# Substitutions in a minibinder against a Pontibacter NlpE domain protein

The target was a copper resistance protein NlpE N-terminal domain-containing protein from Pontibacter.

Target sequence: MKQLLVATLVPMLCLFYNSVQANVSPNPSYLIVTAASNPNTAYLGVYQGTLPCTDCQGIVMELTLKENGKSKSKTFVLKQKYLGKPAAQSVYTVTGKWFLATGNKQNPKARILQLIPDGKEDLLYFELLKDGSIKMLDNRQNQLKSKHNYTLKKQRT

Starting binder sequence: QKLSRAEVIDLMARFFAENGREFTPDLREQFEDQFDAYADAKGEVTYQQFLEFVEQYAYLHNIELQ

A model of the two together, with the target as the first chain:
């Protein structure tokens, strides 16, 4: 009598275990290979900072960098908020494409982010820093000579 | 006038060679990314966009344009 009750309990545990195992055991080799095949994802994401403005109280910039996994298209969305402007004249959105280059006149090893707007907006250049932030450059891709903040910090996403 | 990806890459390689510079595999890959950022829906760029690439690369590589 007591041995039959133990025997019936064990089969019930095996059935539950099999269901959990079937859902929990995906191919681990597939996950490792997928992660290793995406070396440029470190630059993707959202960057934010407040930049100086000569005719306003500052420019809050939010830059989003994306890459389509299929087409490999590198796109950005730049949102800009001009502090101290009327609401109708305070928010602008720029879209376009980006790429990474190596080198400027000051440093042949600098990593340079170039933003090419879809519209008629000016090209924008940033230096990619070691801490993962980006720093705005002038129109010749050189460091701005200013003590004001021109750095956008990478956000958690 | 529009230029294809193959035409522009060939012209850039010739630009570097004529100025005694190497168009390295890493530089070509970077330039291909730049081309793709400017290219239209047909994968082409204008002649003016090509001239802008030449001016930028000449500036960065200390090449005087003739």
């Amino acid at each position: 009598m007591k041995q039959l009750l133990v025997a019936t309990l064990v089969p019930m545990l095996c059935l539950f275990y099999n269901s959990v195992q079937a859902n929990v055991s995906p191919n681990p080799s597939y996950l490792i290979v997928t992660a290793a095949s995406n070396p440029n994802t470190a630059y993707l994401g959202v960057y934010q900072g407040t930049l100086p403005c000569t005719d306003c109280q500052g420019i809050v910039m939010e830059l989003t960098l994306k890459e389509n996994g299929k087409s490999k298209s590198k796109t950005f969305v730049l949102k800009q908020k001009y502090l101290g402007k009327p609401a109708a004249q305070s928010v602008y959105t720029v879209t376009g494409k980006w790429f990474l280059a190596t080198g400027n006149k000051q440093n042949p090893k600098a990593r340079i982010l170039q933003l090419i707007p879809d519209g008629k907006e000016d090209l924008l250049y940033f230096e990619l820093l070691k801490d993962g932030s980006i720093k705005m450059l002038d129109n010749r891709q050189n460091q701005l000579k200013s003590k004001h903040n021109y750095t956008l910090k990478k956000q958690r996403t | 006038q529009k230029l294809s990806r193959a035409e522009v890459i060939d012209l850039m390689a010739r630009f570097f060679a004529e100025n005694g510079r190497e168009f390295t595999p890493d530089l070509r890959e970077q330039f291909e990314d730049q081309f793709d950022a400017y290219a239209d829906a047909k994968g082409e760029v204008t002649y003016q966009q090509f001239l802008e690439f030449v001016e930028q690369y000449a500036y960065l590589h200390n090449i005087e344009l003739q």

Every structure and outcome here reflects a computed picture of the interface, and none was measured in a laboratory.

## Round 1: Q30->N and Y59->F

In binder helix 2, Q30 lay against target A101 and hydrogen-bonded to the backbone of target T102. In helix 3, Y59 rested on target K105 and R140, with a backbone hydrogen bond to K105.

Together, Q30->N and Y59->F were expected to reduce affinity sharply. The binder could no longer be placed reliably on the target. The shorter asparagine may have failed to reach T102, or the tyrosine hydroxyl may have mattered. The starting design remained the parent sequence, the best so far and the basis for the next substitution.

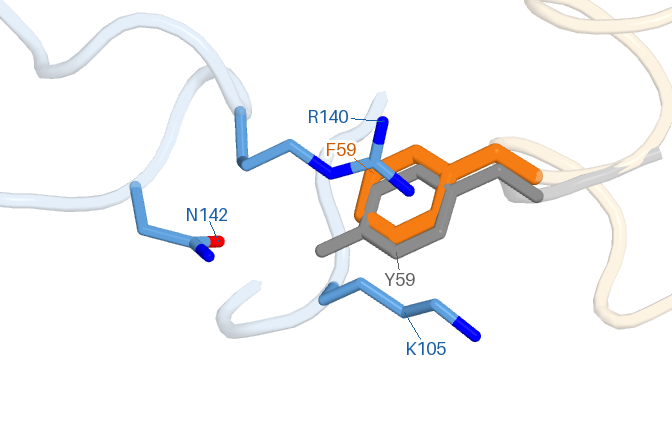
Y59->F is overlaid on the parent's pose near target K105, R140 and N142, with the old side chain gray, the new one orange and target residues blue. Throughout, dashed lines are the polar contacts of just the one model drawn; only those that persist from model to model count as bonds in the text.

## Round 2: A37->I

Binder A37, in helix 2, only grazed target K97, W98, F99 and I116.

With A37->I the modelled interaction got much weaker, and the substitution was dropped. No dependable binding mode emerged. Although isoleucine suits hydrophobic neighbours chemically, its branched side chain probably needed more room than this spot offered.

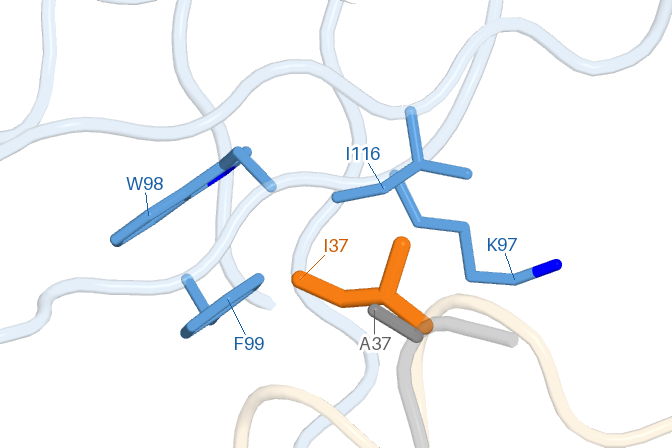
A37->I is overlaid on the parent's pose beside target K97, W98, F99 and I116.

## Round 3: D36->P and Y38->Q

In binder helix 2, D36 made slight contact with target K97, while Y38 leaned on target I116.

The predicted effect of D36->P with Y38->Q was strongly negative, and neither was kept. The binder's position became uncertain. Either change could have been responsible: proline lacks the backbone NH that a helix relies on, and glutamine gave up an aromatic ring that covered a hydrophobic residue.

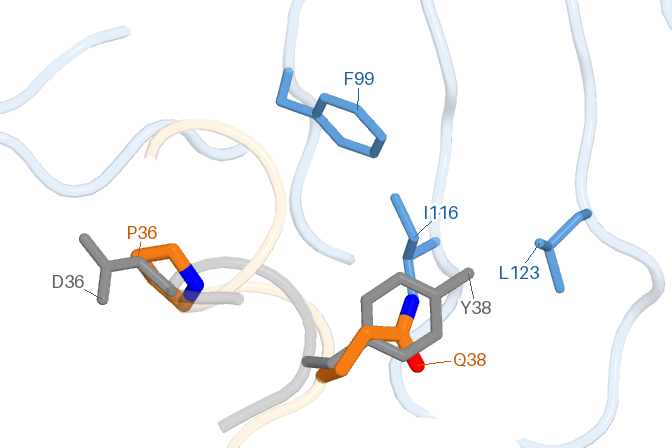
Y38->Q and D36->P are laid onto the parent's pose with target F99, I116 and L123.

## Round 4: Y38->H and Q56->E

Y38->H put a smaller ring at the binder's contact with target I116. Q56->E introduced a charge in helix 3, where glutamine had hydrogen-bonded to target Q114.

The pair was expected to reduce affinity greatly and was discarded. No well-defined complex was predicted. The more polar histidine may have covered I116 poorly, although this round did not separate the two substitutions.

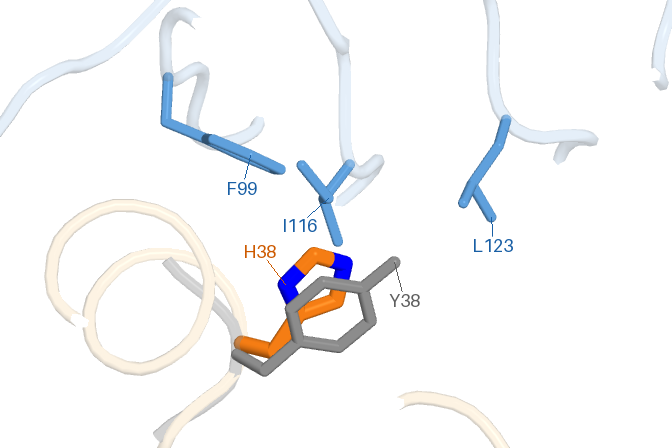
Y38->H is laid onto the parent's pose with target F99, I116 and L123.

## Round 5: D10->E and L11->G

Binder D10 and L11 sat in helix 1, and neither touched the target consistently.

With D10->E and L11->G the modelled interaction got stronger, and this variant became the parent sequence. The binder shifted on the target, but neither new residue made a lasting contact, so contacts did not explain the gain. Glycine usually destabilizes a helix, yet removing the leucine may have let the helices settle differently.

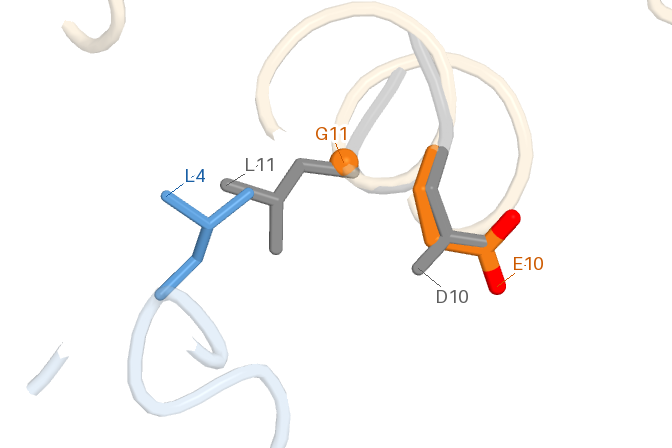
L11->G and D10->E appear near target L4, with the old binder laid onto the new pose.

## Round 6: R5->F and F50->M

Binder R5 in helix 1 and F50 in helix 3 both lacked a regular partner on the target.

R5->F with F50->M had a large negative predicted effect, so the parent sequence stood. The variant had no trustworthy placement. The cause may have been indirect, since exchanging a rigid ring for flexible methionine, or a charge for a hydrophobic ring, can disturb a small fold.

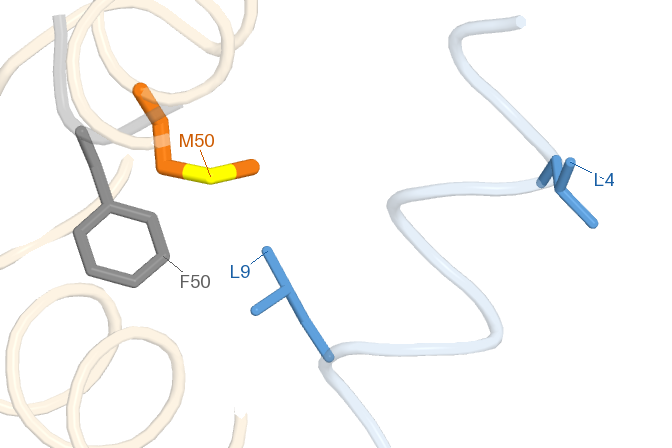
F50->M is shown with target L4 and L9.

## Round 7: I9->M and E22->H

Neither binder I9, in helix 1, nor E22, in the following loop, was in sustained contact with the target.

The modelled interaction got far weaker with I9->M and E22->H, and both were abandoned. The binding geometry was left unresolved. No direct contact accounted for this, though altered packing or loop charge within the binder might have.

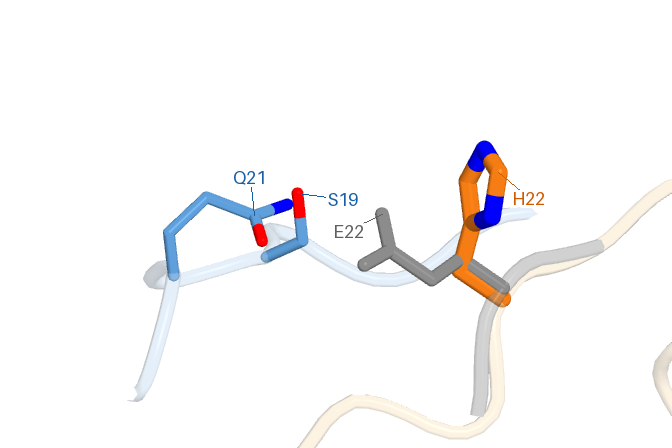
E22->H is overlaid on the parent's pose near target S19 and Q21.

## Round 8: R21->I

Binder R21 lay in the loop between helices 1 and 2, without a persistent target contact.

R21->I was expected to enhance affinity greatly and joined D10->E and L11->G in the parent sequence. The binder adopted a different pose, although I21 found no stable partner either. As the only substitution, it earned the credit, but contacts did not reveal why. Replacing a long, charged side chain with a branched hydrophobic one may have reshaped the loop and the way the helices met the target.

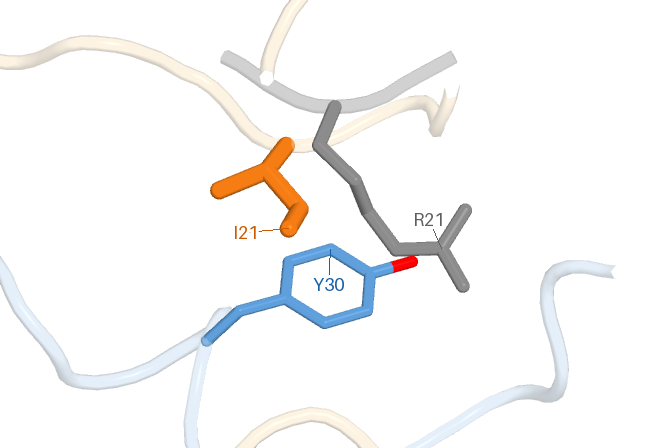
R21->I appears near target Y30, with the old binder laid onto the new pose.

## Round 9: T24->V and Q56->N

Binder T24 was a loop residue with no consistent target contact, and Q56 still hydrogen-bonded to target Q114.

For T24->V with Q56->N, the predicted effect was strongly negative, and the parent sequence was retained. In a shifted pose, N56 hydrogen-bonded to target Q141, and binder E55 lost its salt bridge to target R140. That loss may have contributed, as may the removal of a threonine hydroxyl just ahead of helix 2, where such groups often cap a helix.

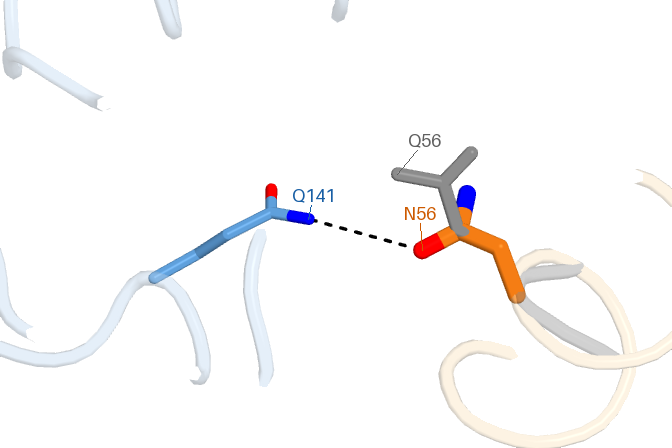
Q56->N appears beside target Q141, with the old binder laid onto the new pose.

## Round 10: L27->K and Q56->E

L27->K placed a positive charge at a binder helix 2 position that had no regular target contact. Q56->E again replaced the amide that bonded to target Q114.

The predicted effect was positive, and both substitutions entered the parent sequence. The pose shifted and E56 hydrogen-bonded to target Q141. Binder L60 also settled against Q141, and binder H61 gained a hydrogen bond to the backbone of target T102. In exchange, binder A37 lost its contact with target K97, E55 its salt bridge to target R140, and Y59 its hydrogen bond to target N142.

The new helix 3 contacts plausibly outweighed those losses. Reaching Q141 was no guarantee, since N56 had done so too. Nor could Q56->E take sole credit, as it was never tried alone and had been part of the losing pair in round 4.

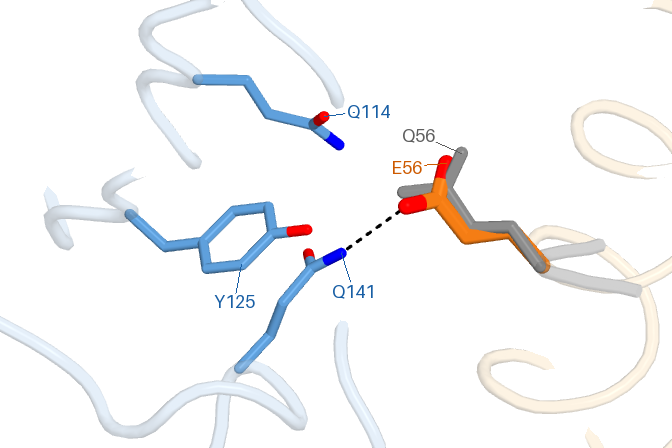
Q56->E is shown with target Q114, Y125 and Q141.

## Round 11: Q30->I and D33->Y

In binder helix 2, Q30 touched target A101 and bonded to the T102 backbone, while D33 formed a salt bridge with target K74.

Q30->I and D33->Y made the modelled interaction much weaker and were set aside. No convincing docked arrangement remained. The likely cause was the loss of polar anchors, because an isoleucine side chain cannot hydrogen-bond and tyrosine offers lysine no negative charge.

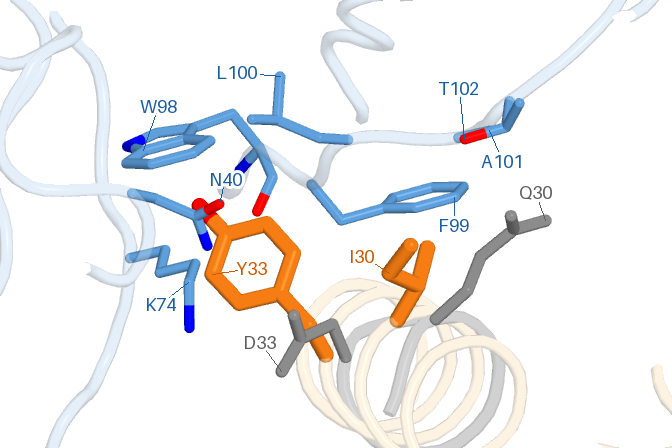
Q30->I and D33->Y are overlaid on the parent's pose among target residues including K74, F99, A101 and T102.

## Round 12: Q34->L and A37->I

Binder Q34 lay against target F99, and A37, a helical turn away, now rested on target I116.

Q34->L with A37->I was expected to reduce affinity substantially, and the pair was rejected. L34 kept the F99 contact, and I37 touched target K97, F99 and I116, but the pose moved and binder E56 lost its bond to target Q141. As suspected in round 2, bulk at position 37 may have displaced the binder, so that extra local packing came at a cost elsewhere.

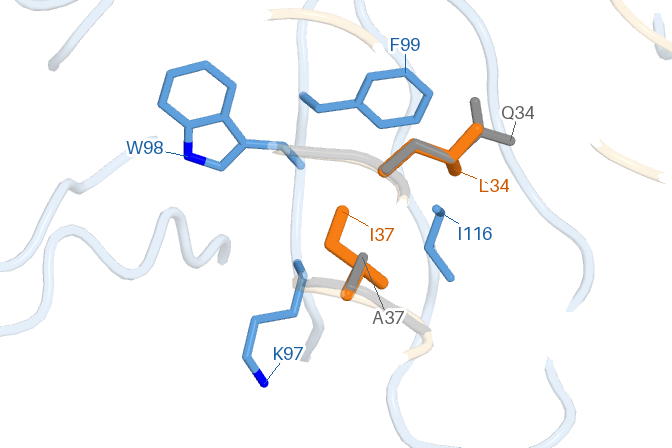
A37->I and Q34->L appear with target K97, W98, F99 and I116, the old binder laid onto the new pose.

## Round 13: A37->N

A37->N replaced the binder methyl group next to target I116 with a larger, polar side chain.

The predicted effect was large and negative, so alanine stayed. The binder could not be positioned with any certainty. Asparagine may have been both too big and too polar, and it also favors helices less than alanine does.

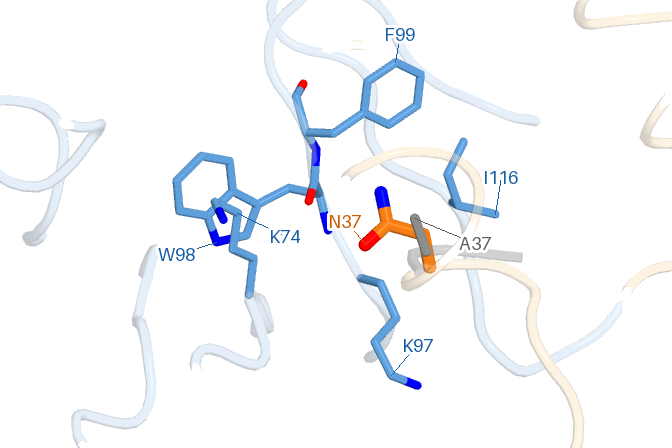
A37->N is overlaid on the parent's pose near target K74, K97, W98, F99 and I116.

## Round 14: D33->N

Binder D33 paired with target K74, and D33->N removed its charge while nearly preserving its shape.

The modelled interaction got far weaker, and aspartate was retained. No reliable complex was found. Because so little else changed, the result suggested that the charge of this salt bridge was important.

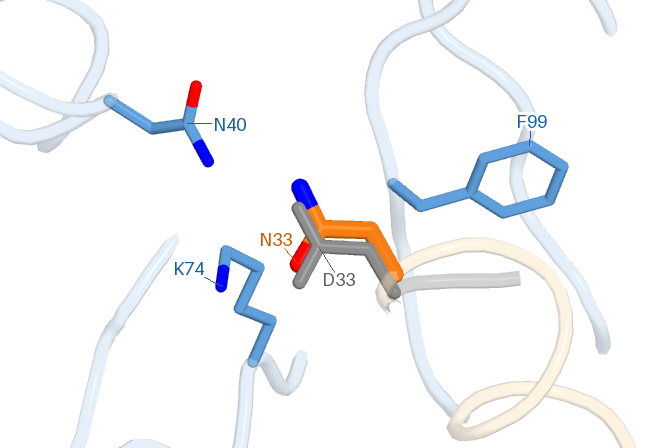
D33->N is overlaid on the parent's pose near target N40, K74 and F99.

## Round 15: Q34->M and Y59->N

Binder Q34 contacted target F99, while Y59 lay along target K105 and held it through a backbone hydrogen bond.

Q34->M and Y59->N were expected to reduce affinity markedly, and neither was carried forward. M34 still touched F99 and N59 hydrogen-bonded to K105, but the pose shifted and binder N62 lost its own bond to that lysine. The tyrosine ring may have helped position K105 by supporting its hydrocarbon stem, though a cost from M34 could not be excluded.

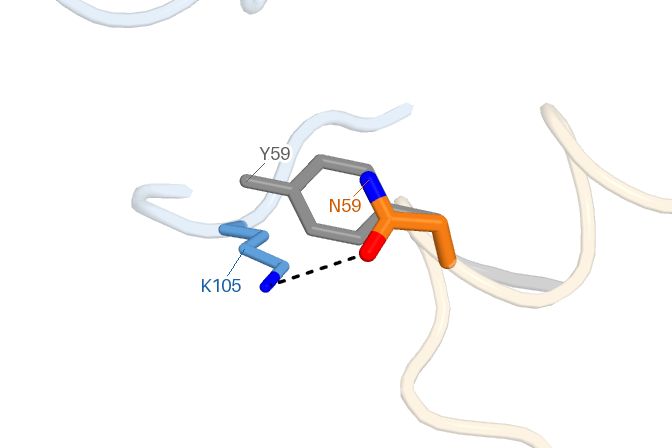
Y59->N appears beside target K105, with the old binder laid onto the new pose.

## Round 16: A37->G and Y59->M

A37->G removed the binder methyl group touching target I116, and Y59->M replaced the ring alongside target K105 with a flexible chain.

Their predicted effect was strongly negative, leaving the parent sequence unchanged. The variant had no clear binding mode. Glycine may have loosened helix 2 and left a gap, or methionine may have supported K105 less well.

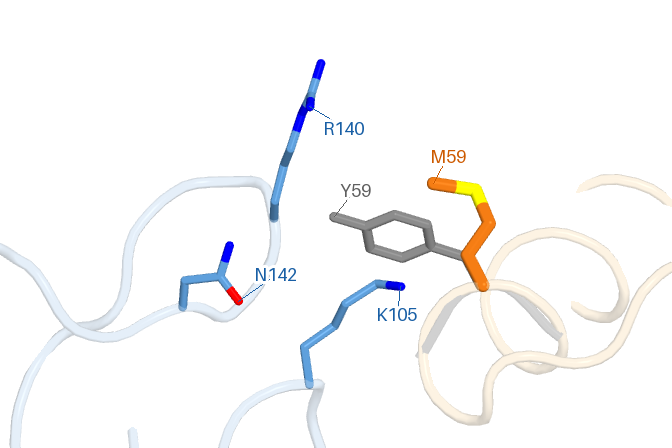
Y59->M is overlaid on the parent's pose near target K105, R140 and N142.

## The final design and what the target wants

The best design came from round 10 and carried D10->E, L11->G, R21->I, L27->K and Q56->E. Its modelled interaction was much stronger than that of the starting design, and its interface was predicted with confidence.

Final binder sequence: QKLSRAEVIEGMARFFAENGIEFTPDKREQFEDQFDAYADAKGEVTYQQFLEFVEEYAYLHNIELQ

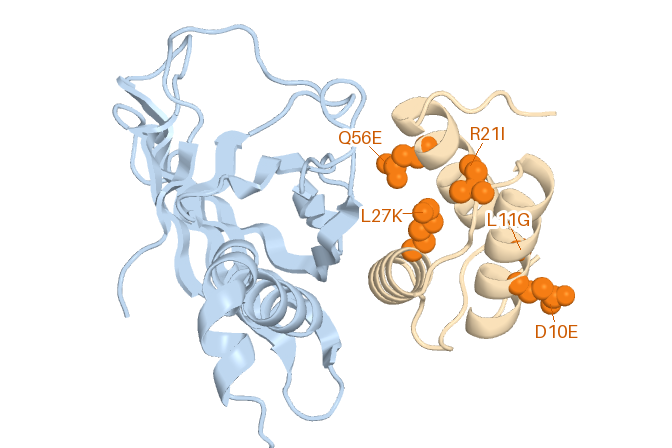
The final complex is shown with the target pale blue, the binder pale orange and the side chains that differ from the start as orange spheres.

On binder helix 2, the predictions favored a negative charge at position 33 for target K74 and a small alanine at 37 beside target I116, both supported by single substitutions. Paired substitutions pointed less firmly to glutamine at 30 for target A101 and T102, glutamine at 34 against target F99, and tyrosine at 38 against I116.

On helix 3 and the loop beyond, the favored design used the Y59 ring and the N62 amide to hold target K105. Binder E56 hydrogen-bonded to target Q141, hydrophobic L60 lay against target N104 and Q141, and H61 bonded to the target T102 backbone. Outside the direct contacts, the predictions favored isoleucine at binder position 21.

They disfavored enlarging A37 or neutralizing D33, as well as combinations that replaced Y38 or Y59 or put proline or glycine into helix 2. Binder positions without target contacts were not safe to treat as neutral, since substitutions there produced large predicted changes in both directions.